The target is an Rpn family recombination-promoting nuclease/putative transposase from Lachnospiraceae.

Target sequence: MKQSFVIFVCTFDPFHIGRHVYTFENRCVEDPNLPLNDGTQKIILNTKGIFDDVRPELKRLLNFIDGRQPEDSFTQDLSKAVESAKRNEKWRHDYMTLQMAYDEKYREGLETGIQQGIERGITTSARRMLSSGKYSDSEISEITGLSVEQIQALKNSAK

Starting minibinder: MFLFFKPKVFVELLPELSGGGDVTPEDVLEAIDKVIELWDKLSDEDKELVLESLLLLVLILLDFRKNFRDDDDDDDDDDEVVVFFVLEVD

All structures and effects on binding described here come from computation, not from experiment.

## Variant 1: positions 33 and 54

The binder changes from D to T at position 33 and from L to F at position 54, and predicted affinity rises. In the binder's second helix, D33 hydrogen-bonds to the backbone of the target's L58 but lies near the negative E57. T33 gives up that bond, removes the like-charge pairing and rests against the target's R55 and E57. In the third helix, L54 reaches only the target's F74, whereas F54 also meets L61 and L78. Less repulsion and fuller hydrophobic packing could both contribute. Both edits are carried forward.

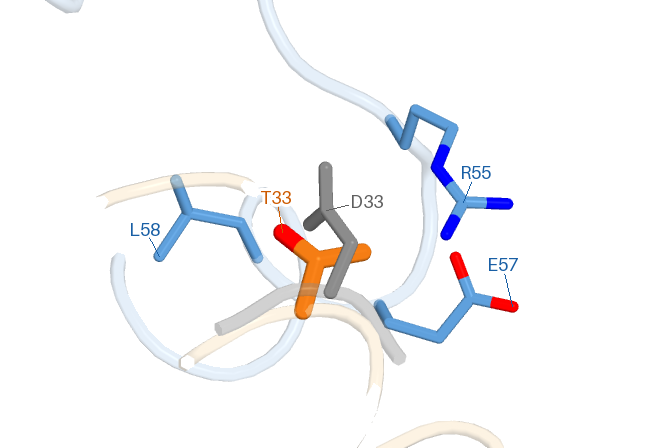
D to T at position 33 beside target R55, E57 and L58, with the old side chain gray, the new one orange and target residues blue. In every panel, a dashed line is a polar contact in that particular model; the discussion ignores those that don't recur across predictions.

## Variant 2: positions 36 and 82

With I to K at position 36 and V to A at position 82, the variant ranks far worse than the best design so far, and no reliable complex is predicted. The binder's helical I36 normally lies against the target's E57, L61 and F74, while V82, in the binder's strand, covers the target's F8, C10, F12 and L110. Lysine probably brings charge into a largely nonpolar site, and alanine offers less surface for packing. Neither edit is kept.

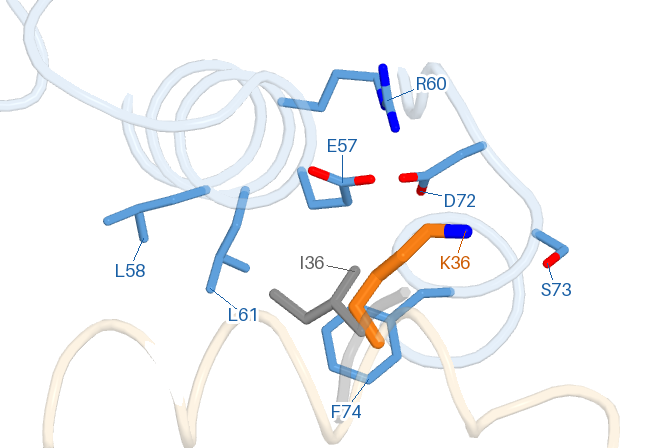
I to K at position 36, with target residues including E57, L61 and F74.

## Variant 3: positions 32 and 84

Changing I to M at position 32 and F to H at position 84 is predicted to strengthen binding. The binder's I32, in the second helix, only grazes the target's L58, and M32 has no consistent partner. On the strand, H84 keeps the contacts of F84 with the target's V6, F8 and Y106, so a smaller, more polar ring fits here. These contacts do not explain the gain. The variant becomes the best design so far.

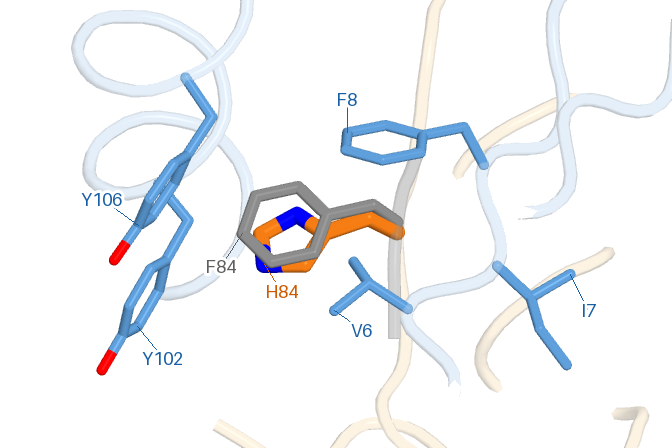
F to H at position 84, with target residues including V6, F8 and Y106.

## Variant 4: positions 81 and 82

Predicted affinity is lower with V to P at position 81 and V to E at position 82, and both edits are dropped. Just before the binder's strand, V81 makes backbone hydrogen bonds with the target's T11. Proline, which has no amide hydrogen to donate, retains only a glancing contact. E82 touches the target's F12 instead of F8, C10 and L110, and the binder's H84 loses the target's V6 and Y106. Together, the edits appear to loosen this end of the strand.

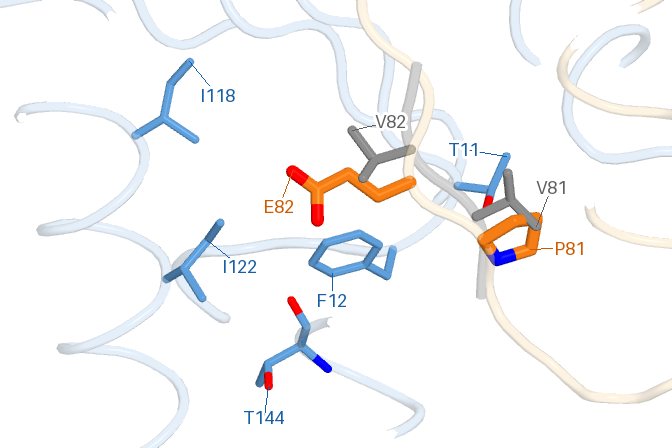
V to P at position 81 and V to E at position 82, with target residues including T11 and F12 and the earlier binder superimposed on the new pose.

## Variant 5: positions 32 and 40

The pairing of M to R at position 32 with D to K at position 40 scores far below the best design so far and yields no dependable pose. Both sites lie in the binder's second helix. M32 has no regular target contact to lose, but D40 hydrogen-bonds to the target's S73, and lysine cannot replace its carboxylate as an acceptor. Arginine might also disturb the binder's own packing. Both edits are discarded.

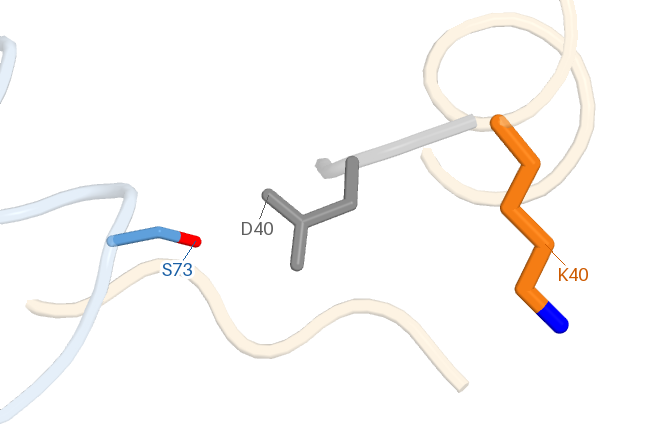
D to K at position 40 near target S73, with the variant superimposed on the earlier design's pose.

## Variant 6: positions 58 and 87

Substituting V to L at position 58 and L to Y at position 87 is predicted to weaken binding. In the binder's third helix, L58 retains valine's contacts with the target's L78 and V82 and adds I65. On the strand, Y87 preserves the backbone pairing and packing with the target's F5. The binder's L56 loses the target's Y95, which may reflect a small adjustment of the helix, but the cause of the decline is unclear. The edits are not retained.

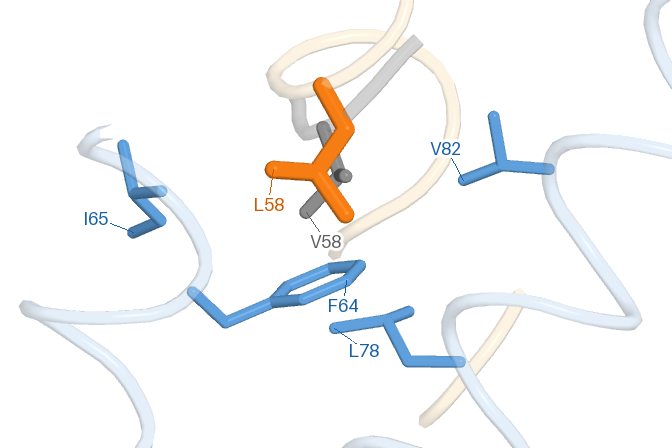
V to L at position 58 among target F64, I65, L78 and V82.

## Variant 7: positions 28 and 62

Predicted affinity falls sharply with V to A at position 28 and L to E at position 62. The binder's V28, in the second helix, sits against the target's F5 and I43, and the shorter alanine reaches only F5. In the third helix, L62 covers the target's F64 and I65, whereas E62 forms a salt bridge with K86 instead. The new ion pair apparently cannot compensate for the hydrophobic packing lost across these sites, and neither edit is carried forward.

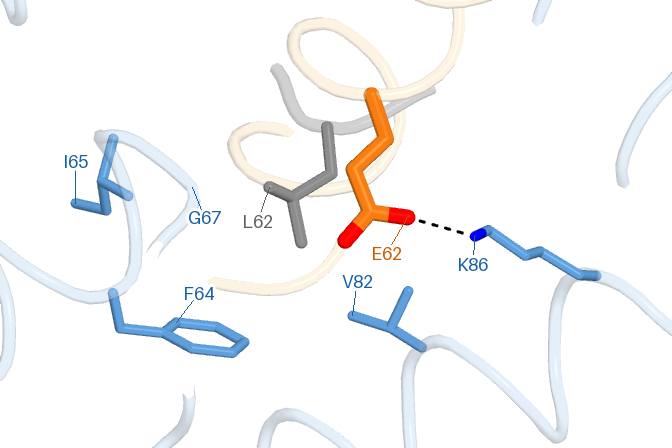
L to E at position 62, with target residues including F64, I65 and K86.

## Variant 8: positions 36 and 80

A variant carrying I to W at position 36 and E to D at position 80 ranks much worse and is set aside. W36 keeps isoleucine's contacts with the target's E57, L61 and F74 and adds L58, but the binder's F54 loses the target's L61. In the loop before the strand, D80 touches the target's F12 just as E80 does. A plausible reading is that the bulky indole crowds a patch shared by the binder's helices, although an effect of the loop edit cannot be excluded.

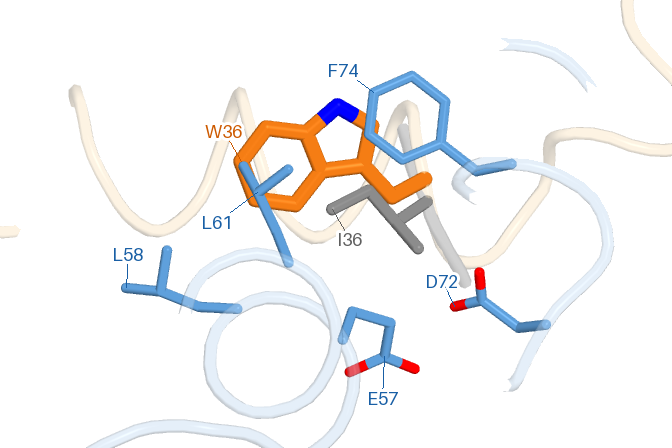
I to W at position 36, with target residues including E57, L58, L61 and F74.

## Variant 9: positions 32 and 59

Combining M to K at position 32 with L to A at position 59 is predicted to weaken binding greatly, and the complex can no longer be modelled with confidence. The binder's L59, in the third helix, nestles among the target's A85, K86, W91 and Y95, a space alanine is probably too small to fill. However, this is the second loss of a reliable pose with a positive residue at position 32, so lysine may also contribute. Both edits are dropped.

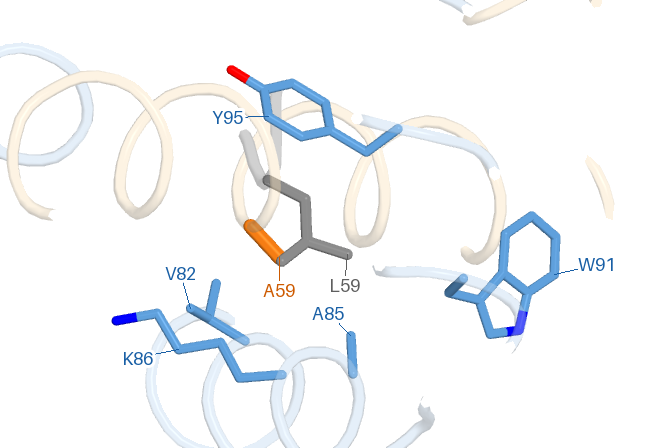
L to A at position 59, with target residues including A85, K86, W91 and Y95.

## Variant 10: positions 67 and 89

With N to D at position 67 and V to F at position 89, predicted affinity is lower. The binder's third helix makes little contact at position 67, where N67 brushes the target's R92 and D67 brushes K86. On the strand, F89 keeps valine's backbone pairing with the target's Q3 and its packing against F5. Yet the binder's L87 loses the target's F5, and its L59 no longer packs against Y95. The larger ring may displace its strand neighbour. Neither edit is adopted.

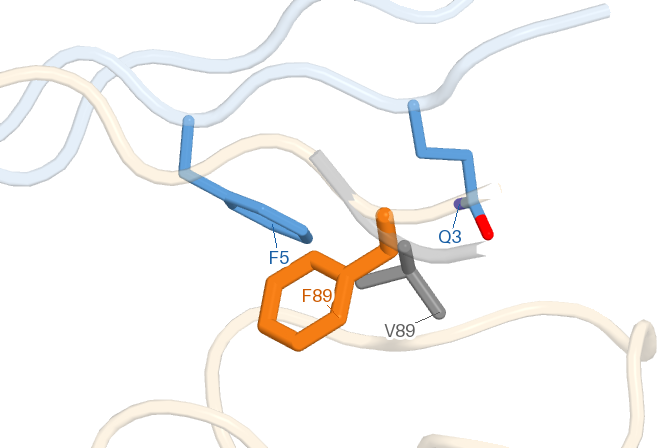
V to F at position 89 beside target Q3 and F5.

## Variant 11: positions 37 and 58

Predicted affinity is essentially unchanged by E to K at position 37 and V to T at position 58. In the binder's second helix, E37 forms a salt bridge with the target's R55 but also lies near E57. K37 removes both the attraction and the repulsion, which may roughly cancel. T58, similar in shape to valine but more polar, keeps the target's V82 and loses L78. The best design so far stays in place.

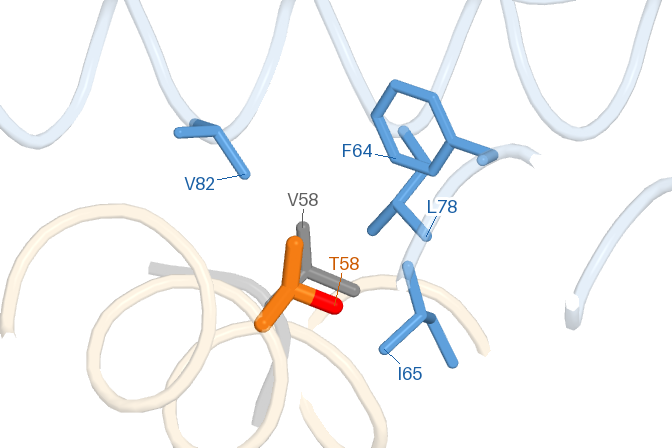
V to T at position 58 among target F64, I65, L78 and V82.

## Variant 12: positions 33 and 37

Introducing T to R at position 33 and E to R at position 37 gives a variant that scores below the best design so far. Unlike the neutral T33, R33 forms a salt bridge with the target's E57, but it also brings positive charge near R55. The target's R55 meanwhile loses its salt bridges with binder positions 30 and 37. Because opposite charges lie close together on this part of the target, the added arginines seem to cost more than they gain. They are not kept.

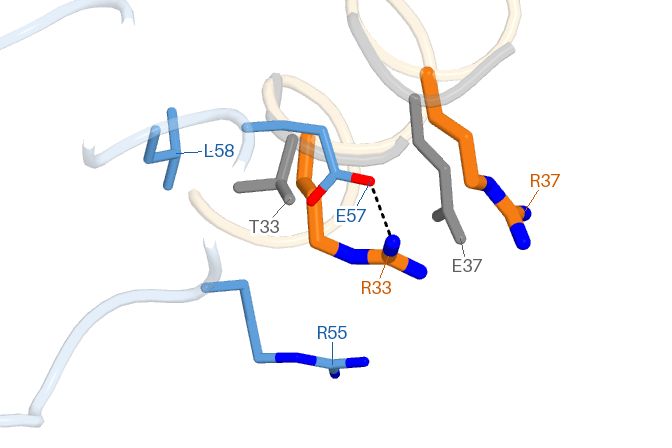
T to R at position 33 and E to R at position 37, facing target R55, E57 and L58.

## Variant 13: positions 30 and 55

Predicted affinity falls after E to R at position 30 and L to I at position 55, so both edits are discarded. In the binder's second helix, E30 pairs with the target's R55, whereas R30 finds no lasting partner, and the salt bridge from the binder's E37 also disappears. In the third helix, L55 spans the target's A81, V82, A85 and W91, while I55 reaches only A81. Isoleucine branches closer to the backbone, which may suit this surface less well despite its equal size.

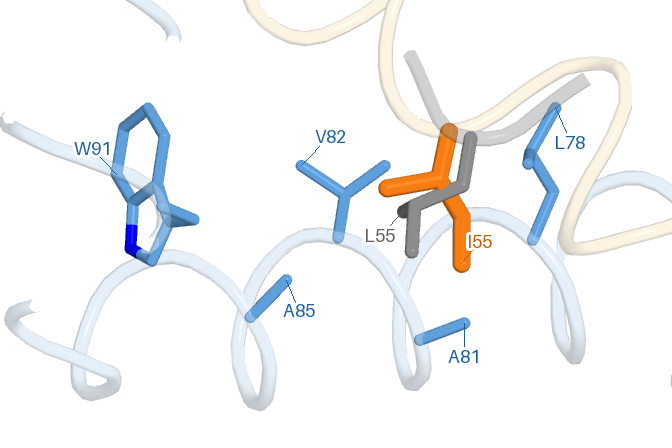
L to I at position 55, with target residues including A81, V82, A85 and W91.

## Variant 14: positions 37 and 56

The edits E to K at position 37 and L to W at position 56 together rank worse and are not retained. K37 again gives up the salt bridge with the target's R55. In the binder's third helix, W56 extends leucine's contact with the target's Y95 to W91 and L98, but the binder's L55 loses W91. Since K37 is tolerated in variant 11, tryptophan is the likelier cause, perhaps because it competes with its neighbour.

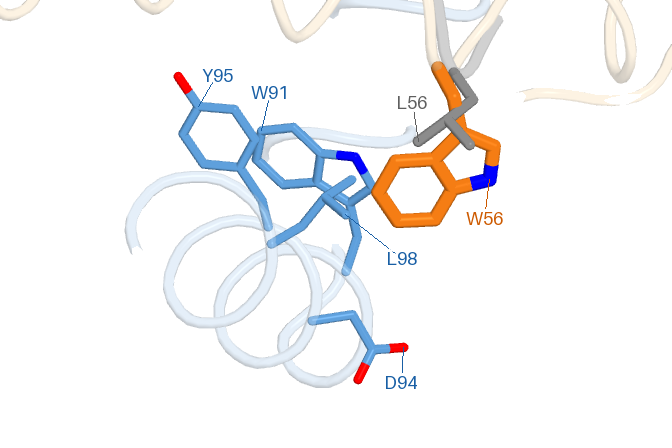
L to W at position 56 beside target W91, D94, Y95 and L98.

## Variant 15: positions 54 and 89

With F to Y at position 54 and V to E at position 89, predicted affinity is far lower. The binder shifts on the target, and Y54 holds none of phenylalanine's contacts with the target's L61, F74 and L78. E89 loses the target's Q3 and F5 and only skims M1 and K2. A hydroxyl in a hydrophobic patch and a charge beside an aromatic ring could each be unfavorable, but the movement obscures their separate effects. Both edits are dropped.

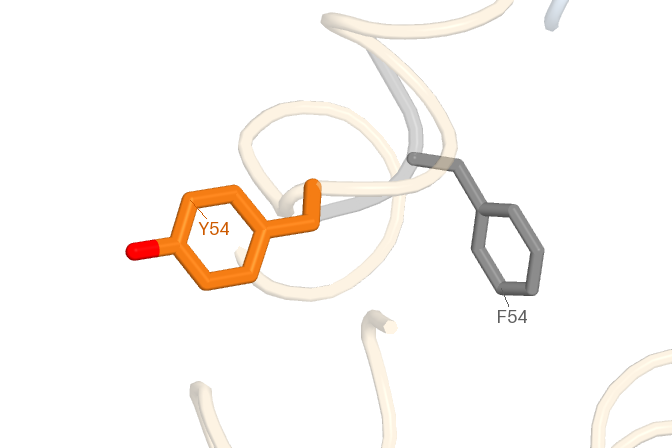
F to Y at position 54, with the earlier binder superimposed on the new pose and no target residue near enough to be drawn.

## Variant 16: positions 36 and 80

Changing I to L at position 36 and E to R at position 80 leaves predicted affinity about the same. L36 reproduces isoleucine's contacts with the target's E57, L61 and F74, consistent with a site that suits a medium aliphatic side chain. R80 still touches the target's F12, suggesting that charge matters little at this loop position. With no clear gain, neither edit is kept.

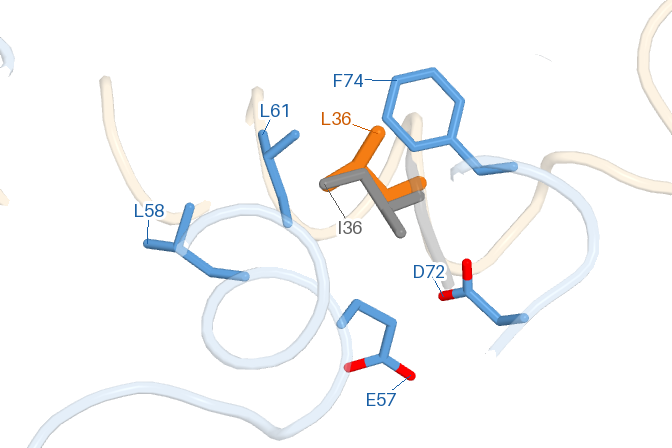
I to L at position 36, with target residues including E57, L61 and F74.

## The final design and the target's preferences

The best design overall is variant 3, which ranks better than the start and has a confidently modelled interface. It carries I to M at position 32, D to T at position 33, L to F at position 54 and F to H at position 84.

Final sequence: MFLFFKPKVFVELLPELSGGGDVTPEDVLEAMTKVIELWDKLSDEDKELVLESFLLLVLILLDFRKNFRDDDDDDDDDDEVVVHFVLEVD

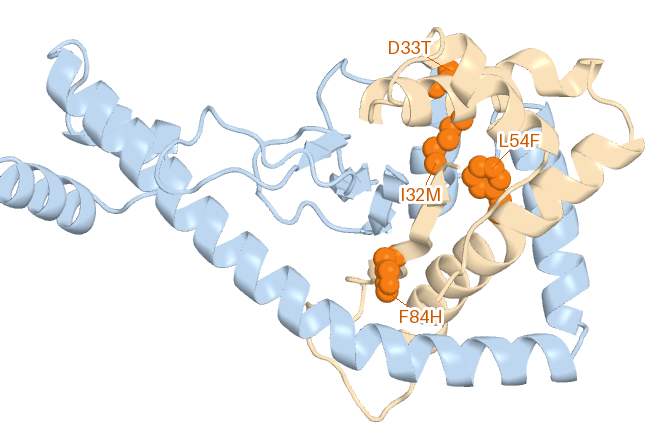
The final complex, with the target pale blue, the binder pale orange and the side chains that differ from the start shown as orange spheres.

Because every variant pairs two edits, preferences at single positions remain inferences. The predictions favor a binder strand whose backbone, from V81 to V89, pairs with the target between T11 and Q3. Valine suits binder positions 82 and 89, and histidine fits at 84. Against the target's helices, they favor isoleucine or leucine at binder position 36, phenylalanine at 54 and leucine at 55, 59 and 62, with V28 covering the target's F5 and I43. At the polar margin, they favor neutral threonine at position 33, E30 facing the target's R55 and D40 bonding to its S73.

The predictions argue against proline at binder position 81, positive charge at 32, and polar or charged groups at 36, 54, 62, 82 and 89. They also discourage trimming positions 28, 59 and 82 to alanine, or placing large rings at 36, 56 and 89, where they appear to take contacts from neighbouring residues.